Minibinder design against an Azospirillum SprT-like protein

The target was an SprT-like domain-containing protein from Azospirillum, and the sequence used may represent one domain of it.

Target sequence: MRVANGDSPARTEAKRKAVELVERLPDFIRVGPFDFAILRMDSIRAQEEHKFGFFSATGGEIAIQAEFAHPTKAADTLVHEISHAIFWAYGIEDGDKEERIVNVTASAWCQVYRDNPWLLGWLSEALTGPTALVVKGPLSGLGDVQPGSVTYRPEGMR

The site was mostly helical. It included a stretch from Thr72 to Ser83, another from Val102 to Arg114, and Leu120, Leu123, Ser124 and Leu127, with Arg11 and loop residues such as His70 alongside. The binder was a 77-residue minibinder that faced it with two helices.

Starting binder sequence: MSAKEKFKKAFKKFKKAFLKFQSYMKQFGKALEEGKSEEELEELAQKAKETFEELARLVPEVIKRDAEYKKEEEAKQ

In silico complex, binder last:
Amino acid sequence: MRVANGDSPARTEAKRKAVELVERLPDFIRVGPFDFAILRMDSIRAQEEHKFGFFSATGGEIAIQAEFAHPTKAADTLVHEISHAIFWAYGIEDGDKEERIVNVTASAWCQVYRDNPWLLGWLSEALTGPTALVVKGPLSGLGDVQPGSVTYRPEGMR
Amino acid sequence: MSAKEKFKKAFKKFKKAFLKFQSYMKQFGKALEEGKSEEELEELAQKAKETFEELARLVPEVIKRDAEYKKEEEAKQ
């Protein structure tokens, strides 16, 4: 649960970002003809189960840990659990030929991206480094206005 | 080139990008569990990001070619 001494500012920010991203996941994800609830596990539960996430066909759920150490691991976990849902929803079995697995998986992932427009953006944000953050919101444009005073000064630095 | 062949070409590119993406994400998870340096973790995360961006660019093409291929198959009826 608690990370050992030596967490850098970068790791602290990575943990914060990962928590925020997981909190912003939608309530459901469509995989094939099915909707699966997206659930968050607290860190204690995740540690007890030795899992970052799970897929439950019977429960209609994809669960992932609420507190990852890094956004990339959160993305990895979500992709992994969606893959389990794809295998179940599209009837992919361990004994299937590689060609069938590849063809069905490719089609299923395209459908998941089509049916869940939020997903590509979420993954892109999870995989963006801290120094490349793009801030979006109602206040993002504030302070960008320069009155005519700039035209008076710029090239006349002298 | 037929709709089938266009789909196969687009799919081949998508598969390659997706497998690379999965590989880097798995390597990142393993490195994190093993307590690797922040520099190593950031390098793996950056590679995962780069392969994801390639994958994301390919998704619309694969979807388009799949639809075209299905239409061509239906026209055989």

All structures and outcomes here came from computational predictions assessed at the interface, with nothing measured. Each candidate was made from the best design so far and compared with it.

K36Q left predicted binding about the same. The binder's Lys36, in the loop between the helices, had only grazed target Arg11. The glutamine variant could not be placed with confidence, so its contacts were unknown.

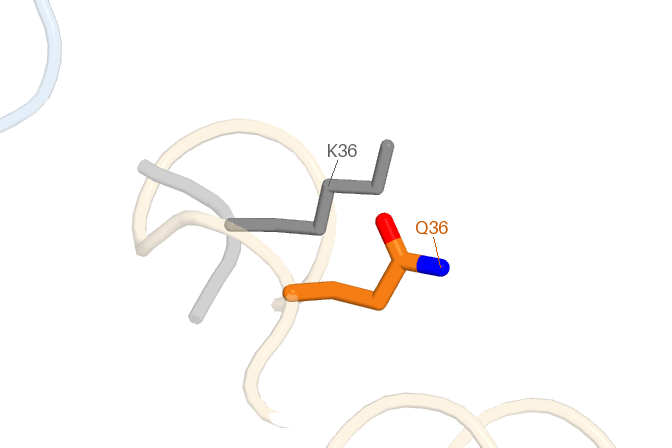
K36Q, with no target residue near enough to draw; close-ups show the old side chain in gray, the new one in orange and target residues in blue. These views use one predicted model apiece and draw its polar contacts as dashes; only those that persist from model to model count as bonds in the text.

A56M was disfavored by the calculation. Ala56, on the binder's second helix, had lightly touched target Leu120. Methionine may have needed more room than was available, but no reliable pose emerged to confirm this.

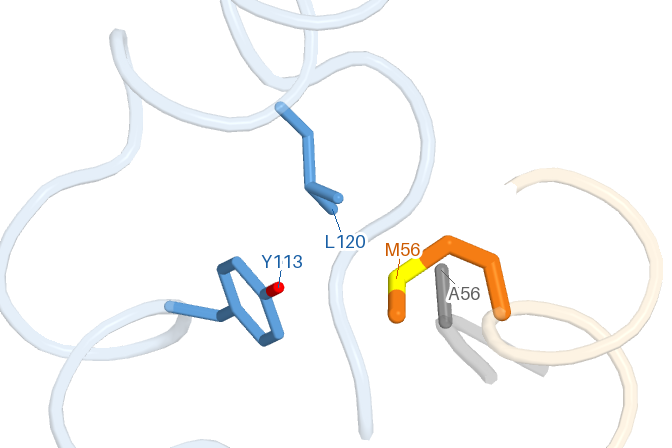
A56M with target Tyr113 and Leu120.

With A56P, predicted binding was weaker, and the pose was again uncertain. Proline lacks the backbone NH that helps hold a helix together. Together with the methionine result, this suggested that the spot beside target Leu120 suited a small, helix-friendly residue.

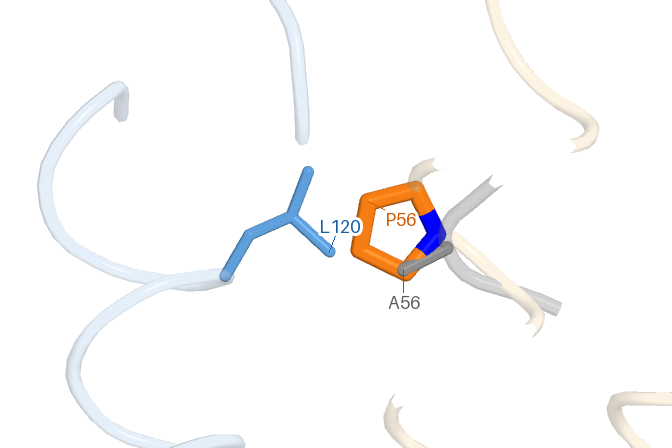
A56P laid onto the earlier design's pose, with target Leu120.

K36A made no real difference to the prediction. Alanine brushed target Arg11 much as lysine had. Since glutamine was also neutral, the charge and length of this binder loop residue seemed to matter little.

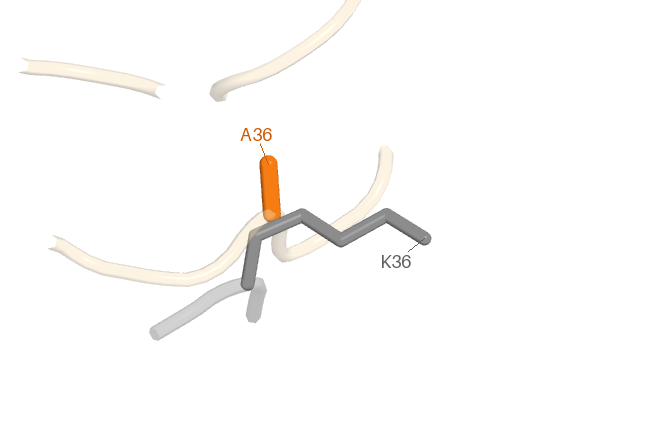
K36A, with no target residue close enough to be shown.

F18H brought a large predicted gain. On the binder's first helix, Phe18 had packed against target Trp109. Histidine kept that contact and also packed against target Tyr113 and hydrogen-bonded to it. Its ring nitrogens can pair with a polar group, as phenylalanine's carbon ring cannot, which probably suited this aromatic but partly polar patch.

Other contacts changed as well, so the hydrogen bond may not have been the whole reason. The binder's Phe14 gained packing on target Trp109, Gln22 on Val79 and Leu55 on Tyr113, while its Leu32, Glu38 and Lys49 lost packing on target Lys73, Arg11 and Leu127, respectively. This candidate became the best design so far.

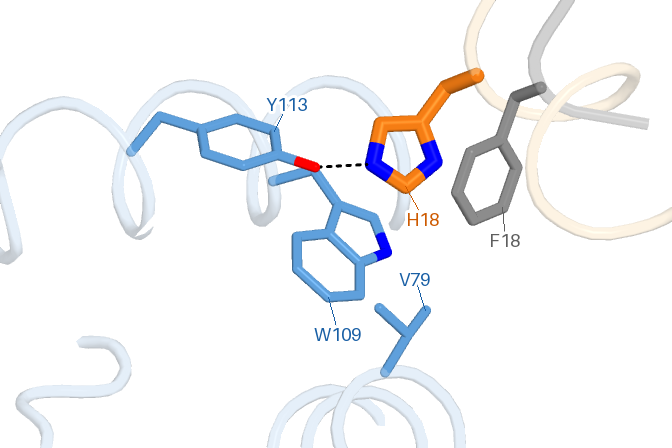
F18H with target Val79, Trp109 and Tyr113.

A45N was predicted to boost binding. Ala45, on the binder's second helix, had made no consistent contact with the target. Asparagine hydrogen-bonded to target Thr72 and to the backbone of Leu127, and the binder's Lys49 regained its packing on Leu127. A short amide, able both to donate and to accept hydrogen bonds, apparently bridged polar groups that alanine had left unused. The replacement was kept, making F18H+A45N the best design so far.

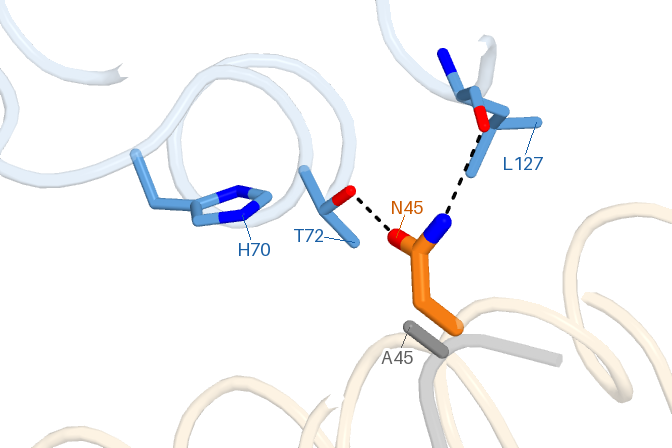
A45N with target His70, Thr72 and Leu127.

F28Y produced a large predicted loss. Phe28, on the binder's first helix, had rested against target His70 and Thr72, whereas tyrosine kept only Thr72 and the binder shifted. Its Lys49 picked up target Thr128, but Phe14 lost target Trp109, and both Gln22 and Met25 lost Val79. The added hydroxyl probably did not fit the original pose, with effects felt well along the helix.

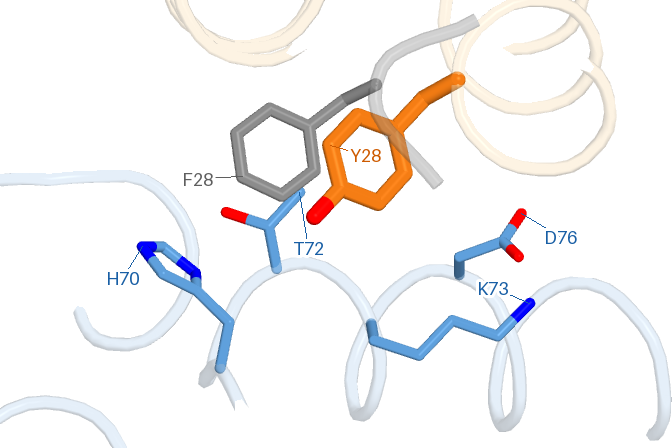
F28Y with target His70, Thr72, Lys73 and Asp76.

The calculation disfavored L41F. Leu41, on the binder's second helix, had made only glancing contact with target Arg11, and phenylalanine packed against it. Aromatic rings often sit well against arginine, so the contacts did not explain the loss.

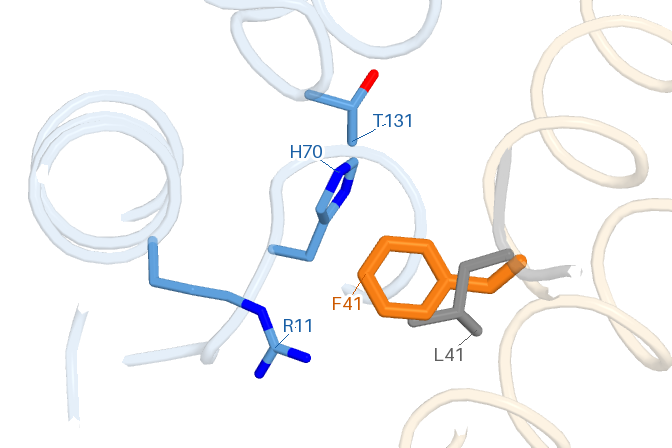
L41F with target Arg11, His70 and Thr131.

Predicted binding was essentially unchanged by K26S. Lys26, on the binder's first helix, had only skimmed target Asp76, and serine did likewise. The lysine's positive charge seemed to have contributed little despite the nearby acid.

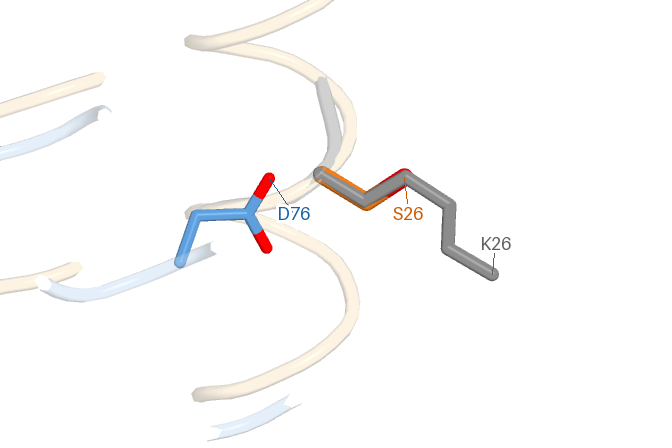
K26S with target Asp76.

P60D was neutral in the calculation. Neither proline nor aspartate at this position on the binder's second helix made a lasting contact with the target. Removing a proline can relieve strain in a helix, but no benefit appeared at the interface.

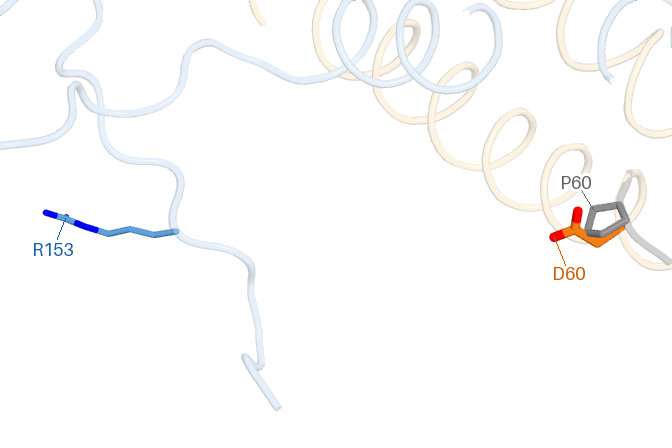
P60D with target Arg153.

L19M gave neither a predicted gain nor a loss. Leu19, on the binder's first helix, had packed against target Val102, which the more flexible methionine only grazed. Close packing there appeared to be dispensable.

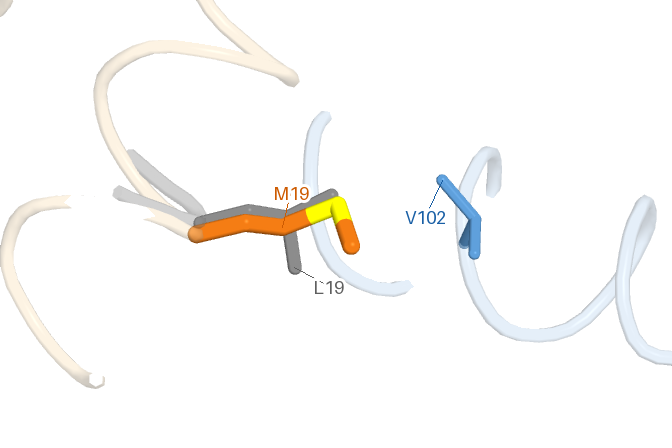
L19M with target Val102.

After F52L, predicted binding held about level. Phe52, on the binder's second helix, had covered target Leu120, Leu123, Ser124 and Leu127. Leucine kept all but Leu120, and the binder's Leu55 lost target Tyr113. Meanwhile the binder's Phe21 gained target Leu123 and its Ala48 gained Leu127, which may have compensated. This largely hydrophobic patch did not seem to require an aromatic ring, but Phe52 was retained.

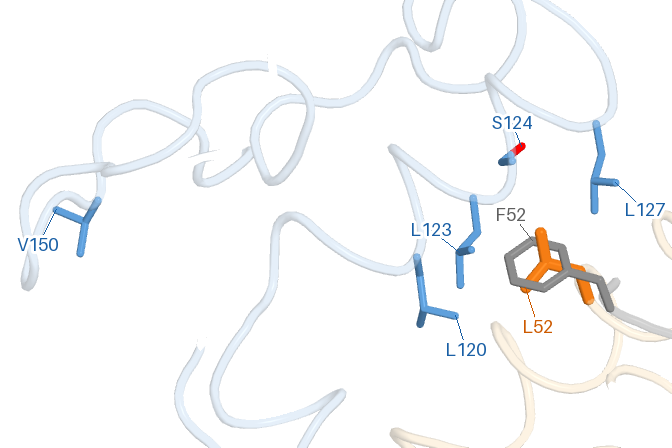
F52L with target Leu120, Leu123, Ser124, Leu127 and Val150.

K26R had no appreciable effect on predicted binding. Where the binder's lysine had scarcely reached target Asp76, arginine formed a salt bridge with it, and also hydrogen-bonded to and packed against target His80. Polar contacts can cost as much in lost hydration and flexibility as they return, which could explain why lysine, serine and arginine all fared alike.

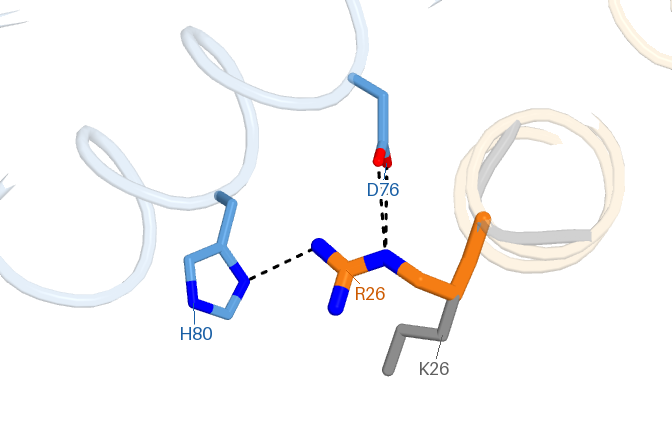
K26R with target Asp76 and His80.

The calculation was indifferent to E38Y. Glu38, on the binder's second helix, had formed a salt bridge with target Arg11, and tyrosine gave this up to pack against target Leu133. Either the two interactions were of similar value or neither mattered much.

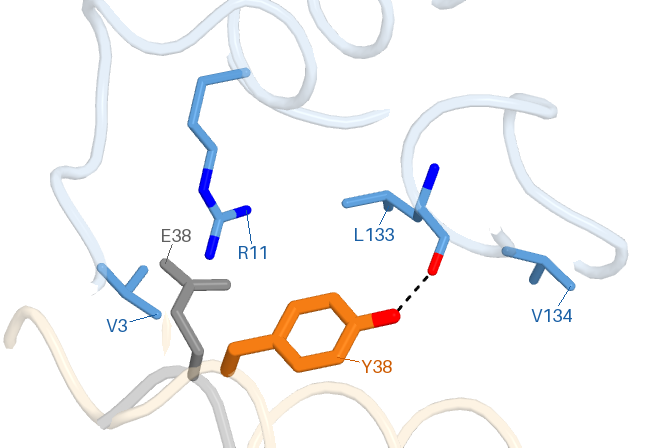
E38Y with target Val3, Arg11, Leu133 and Val134.

With M25Y, predicted binding was far weaker. Met25, on the binder's first helix, had packed against target Ala75, Asp76 and Val79. Tyrosine kept these contacts and added target Leu127, while the binder's Leu55 lost target Tyr113. A rigid ring with a polar tip probably fitted this space less well than a slender, flexible methionine, although the contacts alone did not account for so large a loss.

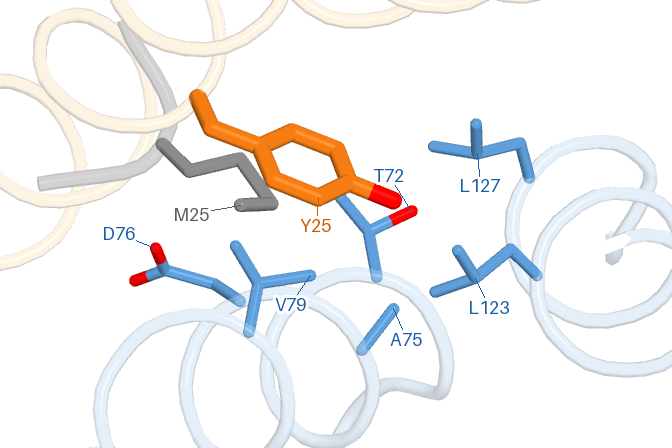
M25Y with target Thr72, Ala75, Asp76, Val79, Leu123 and Leu127.

F11M left the prediction roughly where it was. Phe11, on the binder's first helix, had lain against target Ala106 and Ser107, and methionine kept both while also reaching Cys110. These small target residues apparently accepted either hydrophobic shape.

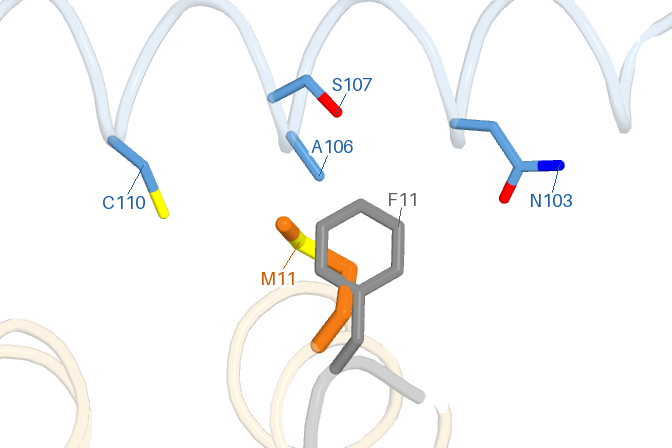
F11M with target Asn103, Ala106, Ser107 and Cys110.

F52M was predicted to diminish binding. Of the binder phenylalanine's partners, methionine kept target Ser124 and Leu127 but lost Leu120 and Leu123. As with leucine, the binder's Phe21 gained target Leu123 and its Leu55 lost Tyr113. Leucine, however, had kept its own contact with Leu123 and brought the binder's Ala48 against Leu127, so methionine may have covered too little of the patch.

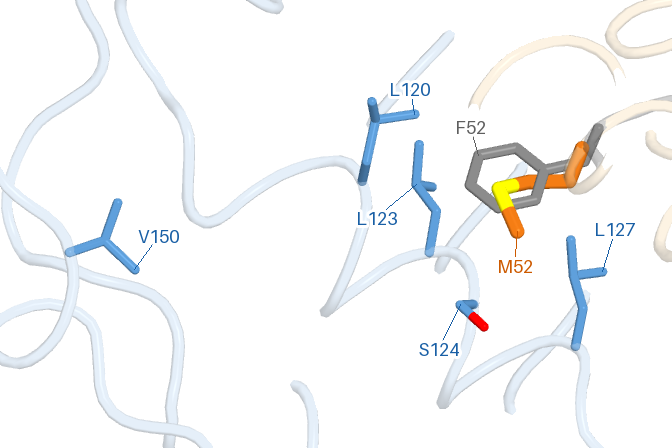
F52M with target Leu120, Leu123, Ser124, Leu127 and Val150.

The best design overall was F18H+A45N. Its predicted binding was much stronger than that of the starting design, and its interface was modelled with confidence.

Final binder sequence: MSAKEKFKKAFKKFKKAHLKFQSYMKQFGKALEEGKSEEELEELNQKAKETFEELARLVPEVIKRDAEYKKEEEAKQ

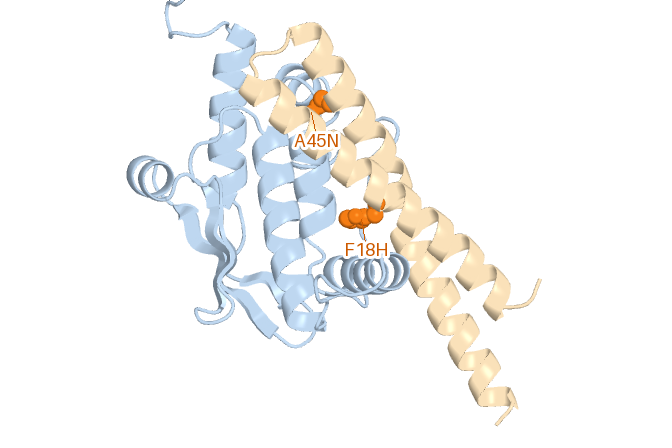
The whole final complex, with the target in pale blue, the binder in pale orange and the side chains that differ from the start as orange spheres.

For this target, the predictions favored a mainly hydrophobic binder face with well-placed hydrogen bonds. They preferred histidine at binder position 18, against target Trp109 and Tyr113, and asparagine at 45, between target Thr72 and the Leu127 backbone. They also favored a flexible methionine at 25 against target Ala75, Asp76 and Val79, phenylalanine at 28 against His70 and Thr72, phenylalanine or leucine at 52 over Leu123 and Leu127, and a small alanine at 56. The binder's Phe14, Phe21, Leu55, Val59, Val62 and Ile63 supplied further packing but were not varied.

Binder positions 11, 19, 26, 36, 38 and 60 tolerated the replacements tried. The predictions argued against tyrosine at 25 or 28, phenylalanine at 41, methionine at 52, and methionine or proline at 56. Extra contacts alone did not ensure a predicted gain, which came where a modestly sized polar side chain found a hydrogen-bond partner next to existing packing.